The target is a cupin from Acidobacteriota, possibly a single domain of a larger protein. The site is a patch of strands and adjoining loops, with a small helical contribution, and the binder is a 118-residue nanobody. The structures and binding effects described here all come from computation, and none has been measured.

Target sequence: MKDEQNTNKPEWLESLDAVIAAPEHHKVLLENERVRVLDTRITPGASTPVHTHRWSSVLYILGMSNFVRFDADGNVVFDSRTAQGLPPAGTILWSPPLPAHFVKNVGDGEIRVISVELKD

Starting nanobody: QVQLVESGGGLVQAGGSLRLSCAASRSISSMVIMGWYRQAPGKQRELVADILSGGKPAYADSVKGRFTIARDNAKNTAYLQMNSLKPEDTAVYYCNALDPRGGGQTLWGQGTQVTVSS

The two are predicted to dock like this:
Amino acid sequence: MKDEQNTNKPEWLESLDAVIAAPEHHKVLLENERVRVLDTRITPGASTPVHTHRWSSVLYILGMSNFVRFDADGNVVFDSRTAQGLPPAGTILWSPPLPAHFVKNVGDGEIRVISVELKD
Amino acid sequence: QVQLVESGGGLVQAGGSLRLSCAASRSISSMVIMGWYRQAPGKQRELVADILSGGKPAYADSVKGRFTIARDNAKNTAYLQMNSLKPEDTAVYYCNALDPRGGGQTLWGQGTQVTVSS
Repeated sequence: MKDEQNTNKPEWLESLDAVIAAPEHHKVLLENERVRVLDTRITPGASTPVHTHRWSSVLYILGMSNFVRFDADGNVVFDSRTAQGLPPAGTILWSPPLPAHFVKNVGDGEIRVISVELKD
Repeated sequence: QVQLVESGGGLVQAGGSLRLSCAASRSISSMVIMGWYRQAPGKQRELVADILSGGKPAYADSVKGRFTIARDNAKNTAYLQMNSLKPEDTAVYYCNALDPRGGGQTLWGQGTQVTVSS
């Protein structure tokens, strides 16, 4: 019987869960046995602590700003300023689970995303 | 505890130059990004420029070609060279840095006033 979890990485440590490791940036709006809904906020110039998102999620963009995502070692994983623009408010996206990372808002506006995490 | 100390502001005539400095109380080599925001009276704070630890800079459109950001790890200092200054550059400039060892919050300098007279 094969476990589909990545047993080579301790990515899903409870202490790194988004609401535990980054509680000022991830507020729980609703939670039951099937879903957890987060209100994610990062103000201009602010950053999150290192955290994970263990579940896949549906993202509803309320507002975006330029950001830089770093891995747990501080390497740049993604710099939104190299992309062809930011998703506008009202955009819906799918996110797979995200291993340990942190995000700095390098723009002028608040990053605000509602995520519906799917517990499976 | 890391602290950021800013210097280099002041009064300058339009067309002039200033160089802002942001000195960290510890080595800046661990800071994954450093930069400046500015805020003019009655306006929202805006990004001016930042620089990643690997040296890649980014600039707001309003300052591209006039401002240059650099970091000097040996001196634990970041610099913002501001050339061809305009009255609309008048603001308080705040150094901002991220050291991931500091619990996830960014550090802010005290702010330095830049005033550009016509």

Numbering runs sequentially along each chain, without an antibody scheme. On the target, F70, V76 and F102 form a hydrophobic surface that receives nanobody V32, L52, L98 and P100. Target R81 pairs with nanobody D50, while target K104 meets nanobody I33, N96, L98 and T106. The target loop from G45 to S47 lies against nanobody T106, with framework residues Y37 and W108 also reaching G45. Each round makes one mutation in the reference, meaning the best design so far, which is initially the starting nanobody.

Round 1 makes D50→S in CDR2, which is predicted to destabilize the complex strongly. The aspartate forms a salt bridge with target R81, whereas the serine variant has no reliable binding pose. A short, neutral hydroxyl is probably a poor substitute for a carboxylate facing an arginine.

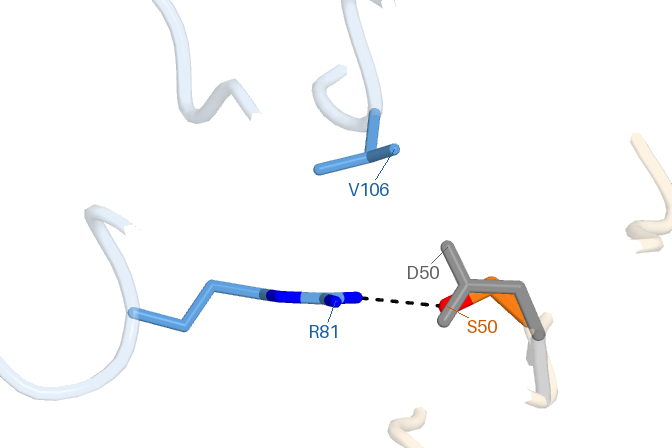
D50→S near target R81 and V106, with the old side chain in gray, the new one in orange and target residues in blue. Dashes in these pictures mark polar contacts in a single prediction; the description keeps to bonds found in a majority of the models.

In round 2, L52→R in CDR2 brings a large predicted destabilization. The leucine rests against target F70 and V76. Arginine gives up that packing for a salt bridge with target D79, but also comes close to the positive charge of target R81. The new ion pair apparently cannot repay the repulsion and the lost hydrophobic contact.

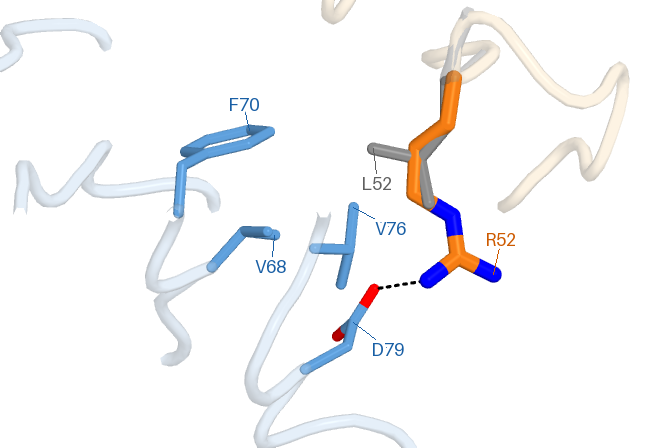
L52→R with target V68, F70, V76 and D79.

Round 3 tries D50→W, and the complex is predicted to be much less stable. The nanobody can no longer be placed with confidence. An indole offers target R81 no negative charge, and its bulk may be hard to accommodate as well.

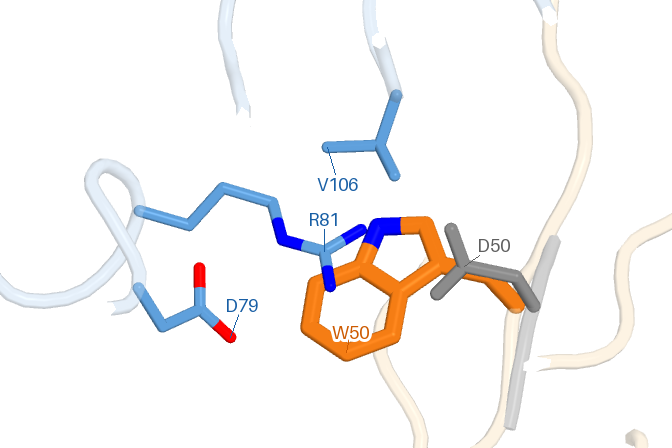
D50→W laid onto the reference pose, beside target D79, R81 and V106.

T106→Y, in CDR3, is predicted to destabilize the complex severely in round 4. The threonine hydrogen-bonds to the backbone of target G45 and fits against target A46, S47 and K104. The tyrosine variant yields no dependable pose, so it is only an inference that the ring is too large for this spot.

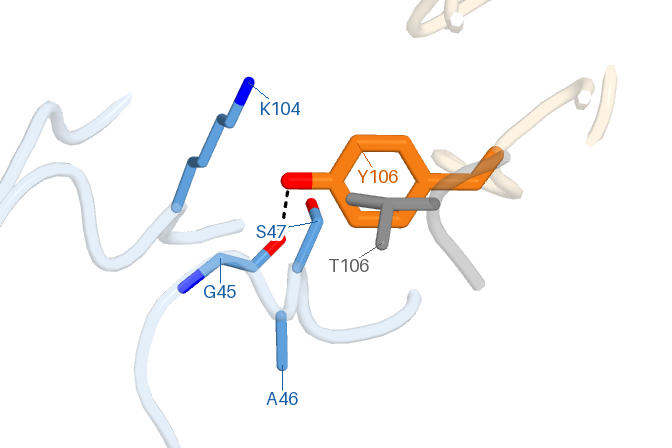
T106→Y with target G45, A46, S47 and K104.

Round 5 moves to CDR1 with V32→I, for a large predicted loss of stability. Valine touches target F70, G74 and F102, while isoleucine keeps only the two phenylalanines. CDR3 contacts shift too, with nanobody T106 trading its backbone partner from target G45 to S47. The extra carbon may alter how the nanobody sits, though the contacts hardly explain so large an effect.

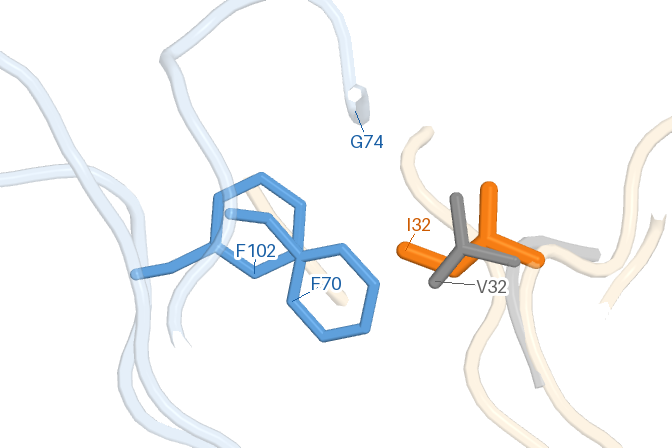
V32→I against target F70, G74 and F102.

With D50→N in round 6, the prediction is a strongly destabilized complex. No trustworthy pose emerges. The comparison is informative because asparagine has nearly the shape of aspartate and can still form hydrogen bonds, which points to charge as the thing target R81 needs.

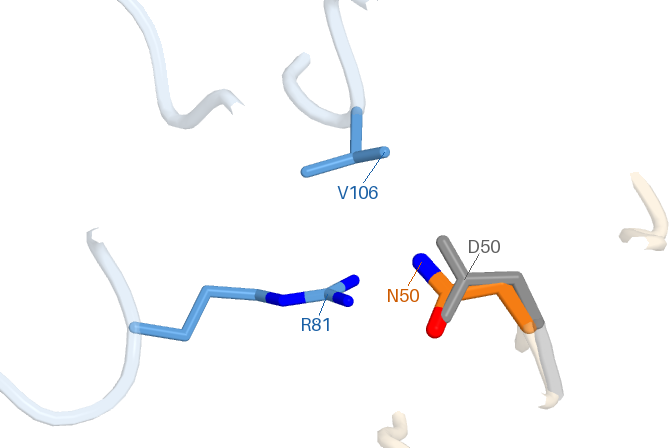
D50→N superimposed on the reference pose, with target R81 and V106.

Round 7 introduces A58→I in CDR2 and is predicted to destabilize the complex substantially. Both side chains lie against target R81. Elsewhere, nanobody Y37 loses its contacts with target P44, G45 and N105 and gains a hydrogen bond to target K104. The cause is unclear, although a branched side chain might crowd the arginine that nanobody D50 engages.

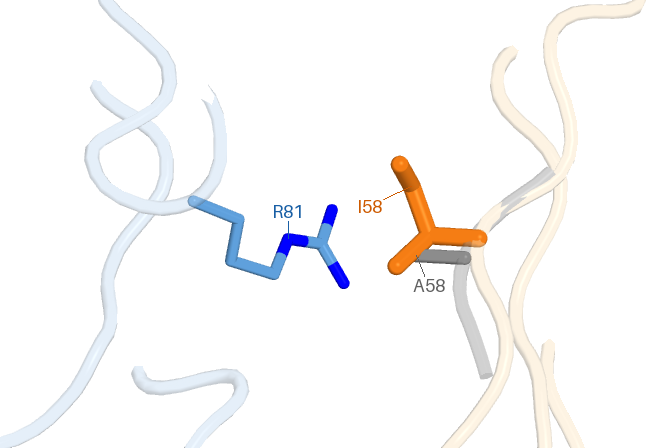
A58→I beside target R81.

Round 8 tests D50→E, which sharply lowers the predicted stability of the complex. The charge is retained, yet the pose becomes uncertain. Charge alone therefore seems insufficient: the salt bridge to target R81 probably needs the carboxylate at the distance aspartate holds it, and glutamate is one methylene longer.

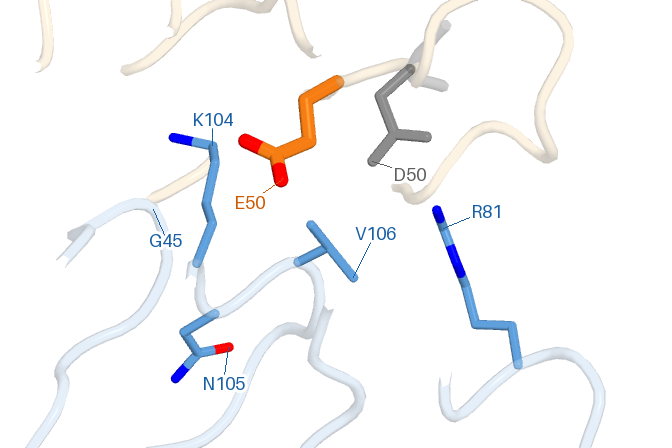
D50→E among target G45, R81, K104, N105 and V106.

V32→P, in round 9, is predicted to destabilize the complex, though less severely than isoleucine at this position. Proline keeps the valine's contacts with target F70, G74 and F102, so no missing local partner accounts for the result. Its ring restricts the backbone and removes an amide hydrogen, which may not suit CDR1.

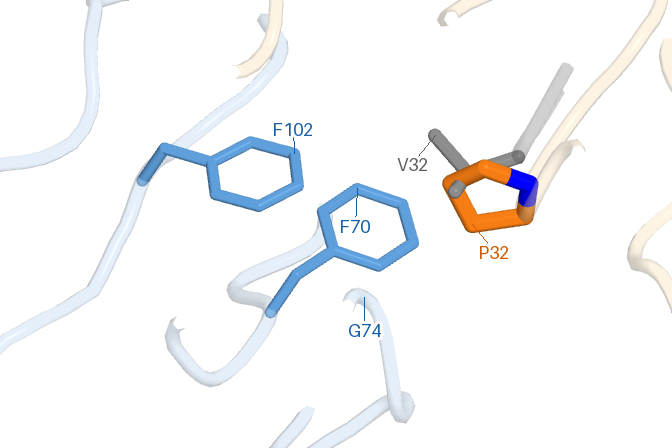
V32→P with target F70, G74 and F102.

In round 10, D50→V is expected to destabilize the complex greatly. There is no credible pose to inspect. Valine is close to aspartate in size, but it would present only hydrocarbon to the charged end of target R81.

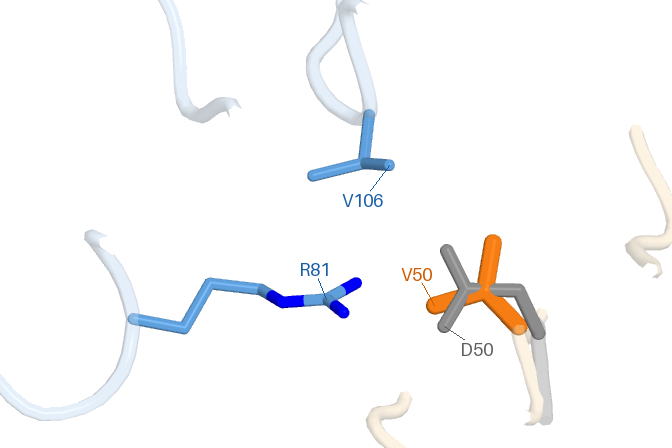
D50→V overlaid on the reference pose, near target R81 and V106.

Round 11 makes N96→L at the base of CDR3, and predicted stability falls steeply. The asparagine hydrogen-bonds to target K104, and with leucine the binding mode is unresolved. Leucine has similar dimensions but no acceptor, so it would presumably leave the lysine's amino group short of a partner.

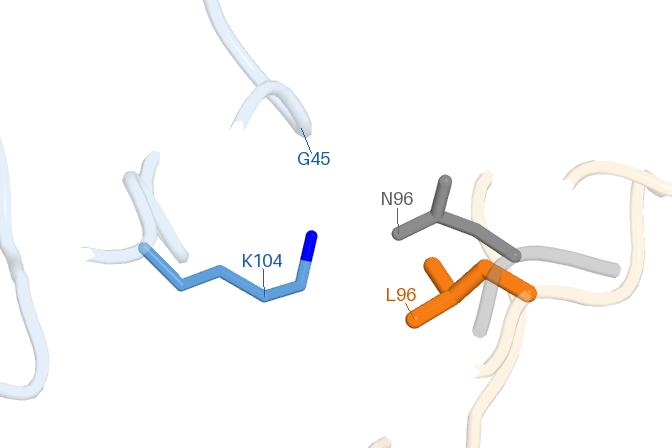
N96→L with target G45 and K104.

A large destabilization is predicted for D50→H in round 12. Again the nanobody finds no well-defined position on the target. Histidine is polar, but it is bulkier than aspartate and mostly neutral, so it is unlikely to replace the salt bridge to target R81.

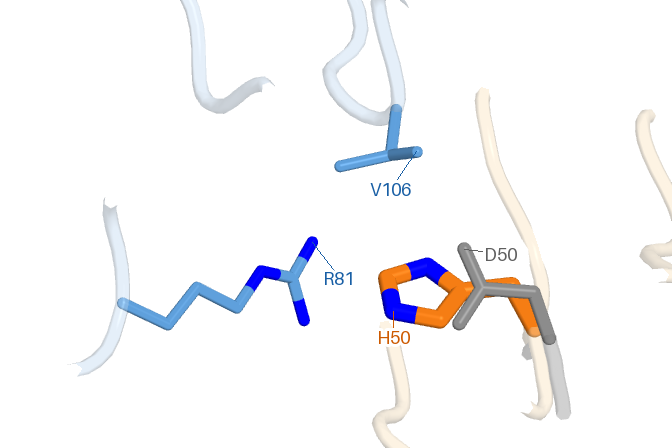
D50→H near target R81 and V106.

Round 13 tries V32→L, which is predicted to leave stability essentially unchanged, so the reference stays. Leucine touches target F70, G74 and F102, as valine does. CDR3 contacts shift much as they do with isoleucine, suggesting that those shared shifts are not what penalizes isoleucine. Side-chain shape, and with it the contact to target G74, may be the difference.

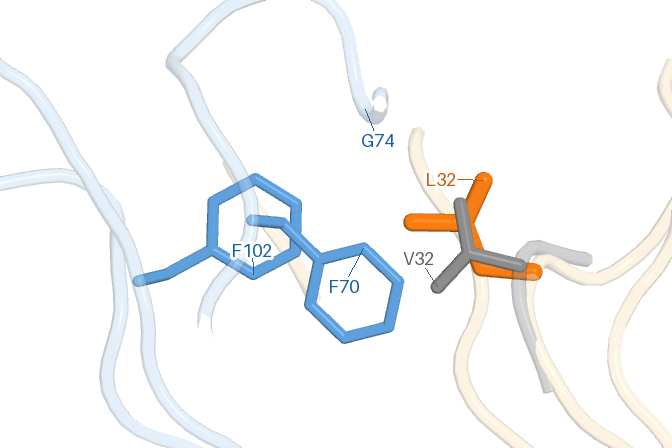
V32→L against target F70, G74 and F102.

In round 14, T106→I is predicted to destabilize the complex markedly. Isoleucine preserves the packing against target A46, S47 and K104, but the hydrogen bond to the backbone of target G45 disappears. Both residues are β-branched, so the threonine hydroxyl looks like the important feature, although the contacts of nanobody Y37 also change.

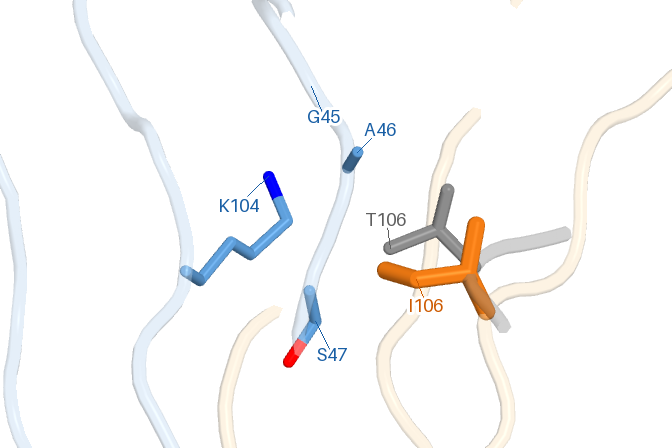
T106→I beside target G45, A46, S47 and K104.

Round 15 places I33→Q in CDR1, leaving the modelled complex far less stable. Glutamine keeps the isoleucine's contact with target K104 and adds a hydrogen bond to it. However, nanobody L52 comes away from target F70 and V76. The polar gain seems to be outweighed by hydrophobic packing lost nearby.

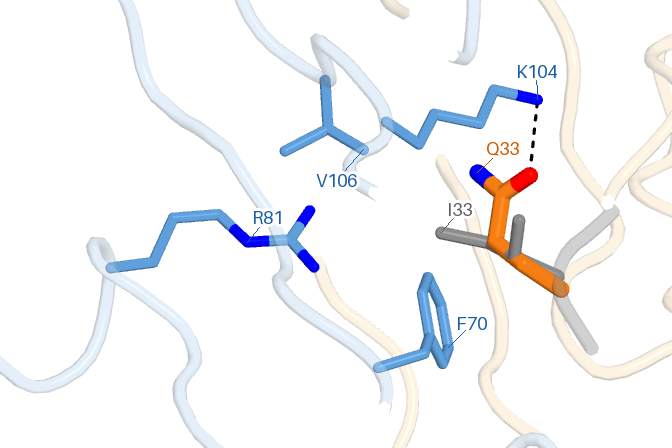
I33→Q with target F70, R81, K104 and V106.

For N96→Y in round 16, the computed effect is a severe destabilization. The variant cannot be positioned reliably. Tyrosine can form hydrogen bonds, but its hydroxyl lies much farther out than the asparagine amide, probably too far to serve target K104 in the same way.

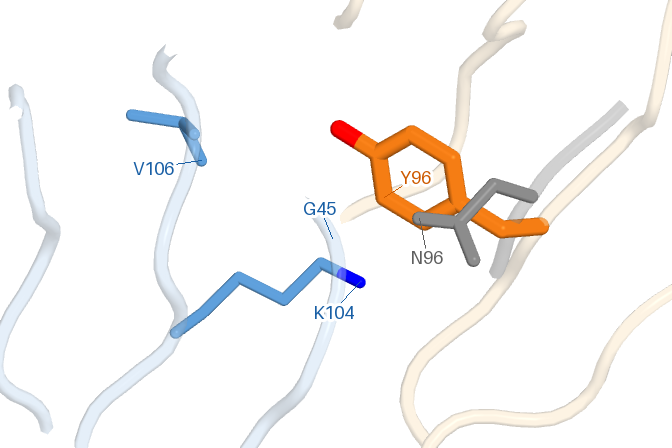
N96→Y near target G45, K104 and V106.

Round 17 makes T106→N, which is predicted to stabilize the complex and is carried forward as the new reference. Asparagine retains the hydrogen bond to the backbone of target G45 and the contact with target S47. It gives up packing on target A46, and it hydrogen-bonds to target K104 where threonine only rests against it. An amide can donate and accept at once, which plausibly lets it link the loop and the lysine; isoleucine cannot do this, and tyrosine is probably too long. Nanobody Y37 loses its contacts with target P44 and N105 and its bond to target G45 here too, so those losses alone are unlikely to explain the earlier destabilizations.

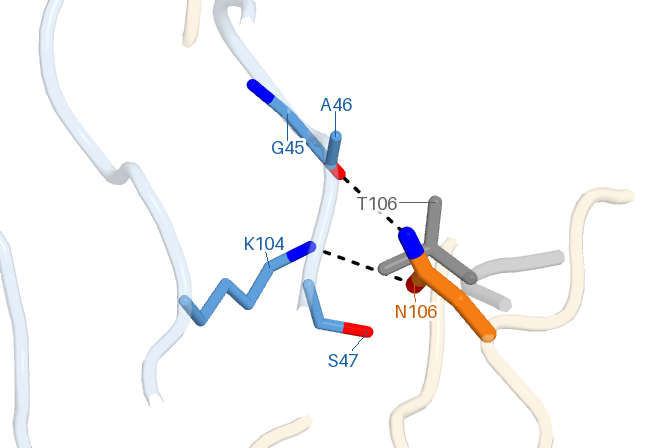
T106→N with target G45, A46, S47 and K104.

Round 18 adds P100→V in CDR3, and this is predicted to stabilize the complex further, making the double mutant the reference. In the T106→N design, the proline only grazes target F102. Valine sits against that ring and also reaches target D73 and G74. The likely benefit is fuller coverage of the edge of the hydrophobic surface, perhaps helped by a less constrained backbone.

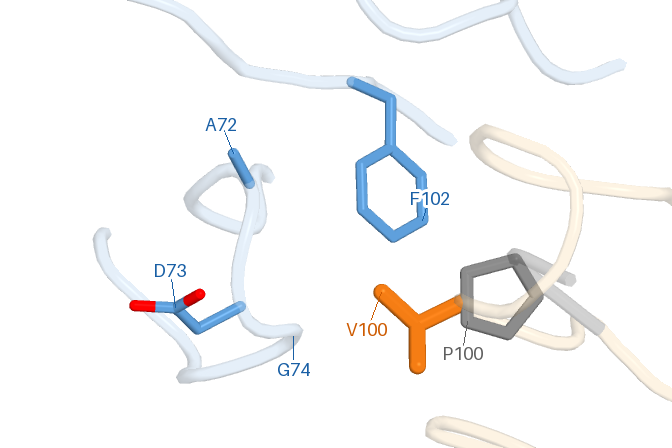
P100→V with target A72, D73, G74 and F102.

The best design overall carries T106→N and P100→V. It is predicted to form a much more stable complex than the starting nanobody, and its interface is modelled with confidence.

Final nanobody: QVQLVESGGGLVQAGGSLRLSCAASRSISSMVIMGWYRQAPGKQRELVADILSGGKPAYADSVKGRFTIARDNAKNTAYLQMNSLKPEDTAVYYCNALDVRGGGQNLWGQGTQVTVSS

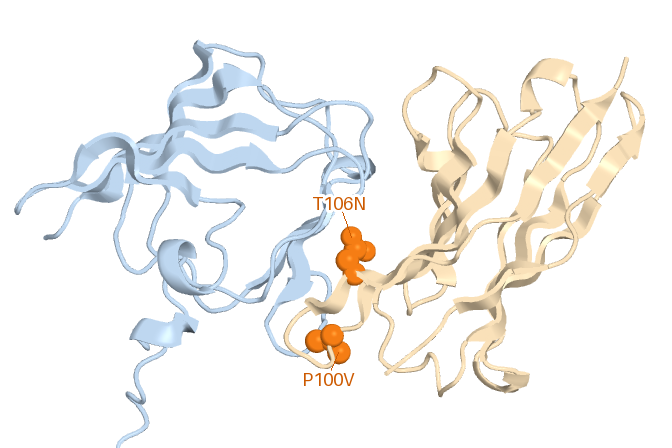
The whole final complex, with the target in pale blue, the nanobody in pale orange and the mutated side chains V100 and N106 as orange spheres.

For this target, the predictions favor short, precisely placed polar partners for the two basic residues. Target R81 calls for aspartate at nanobody position 50, where every replacement tried, even glutamate and asparagine, is heavily penalized, and alanine is preferred to isoleucine at position 58 alongside. Target K104 is best served by asparagines at nanobody positions 96 and 106, the latter also bonding to the backbone of target G45. Aliphatic and aromatic replacements are disfavored at both.

Over target F70, G74, V76 and F102, the predictions favor aliphatic side chains of the appropriate shape: valine or leucine at nanobody position 32, isoleucine at 33, leucine at 52 and valine at 100, together with L98, which is well packed but untested. They argue against isoleucine or proline at position 32, against bringing positive charge near target R81, and against gaining a hydrogen bond or salt bridge at the expense of this hydrophobic packing.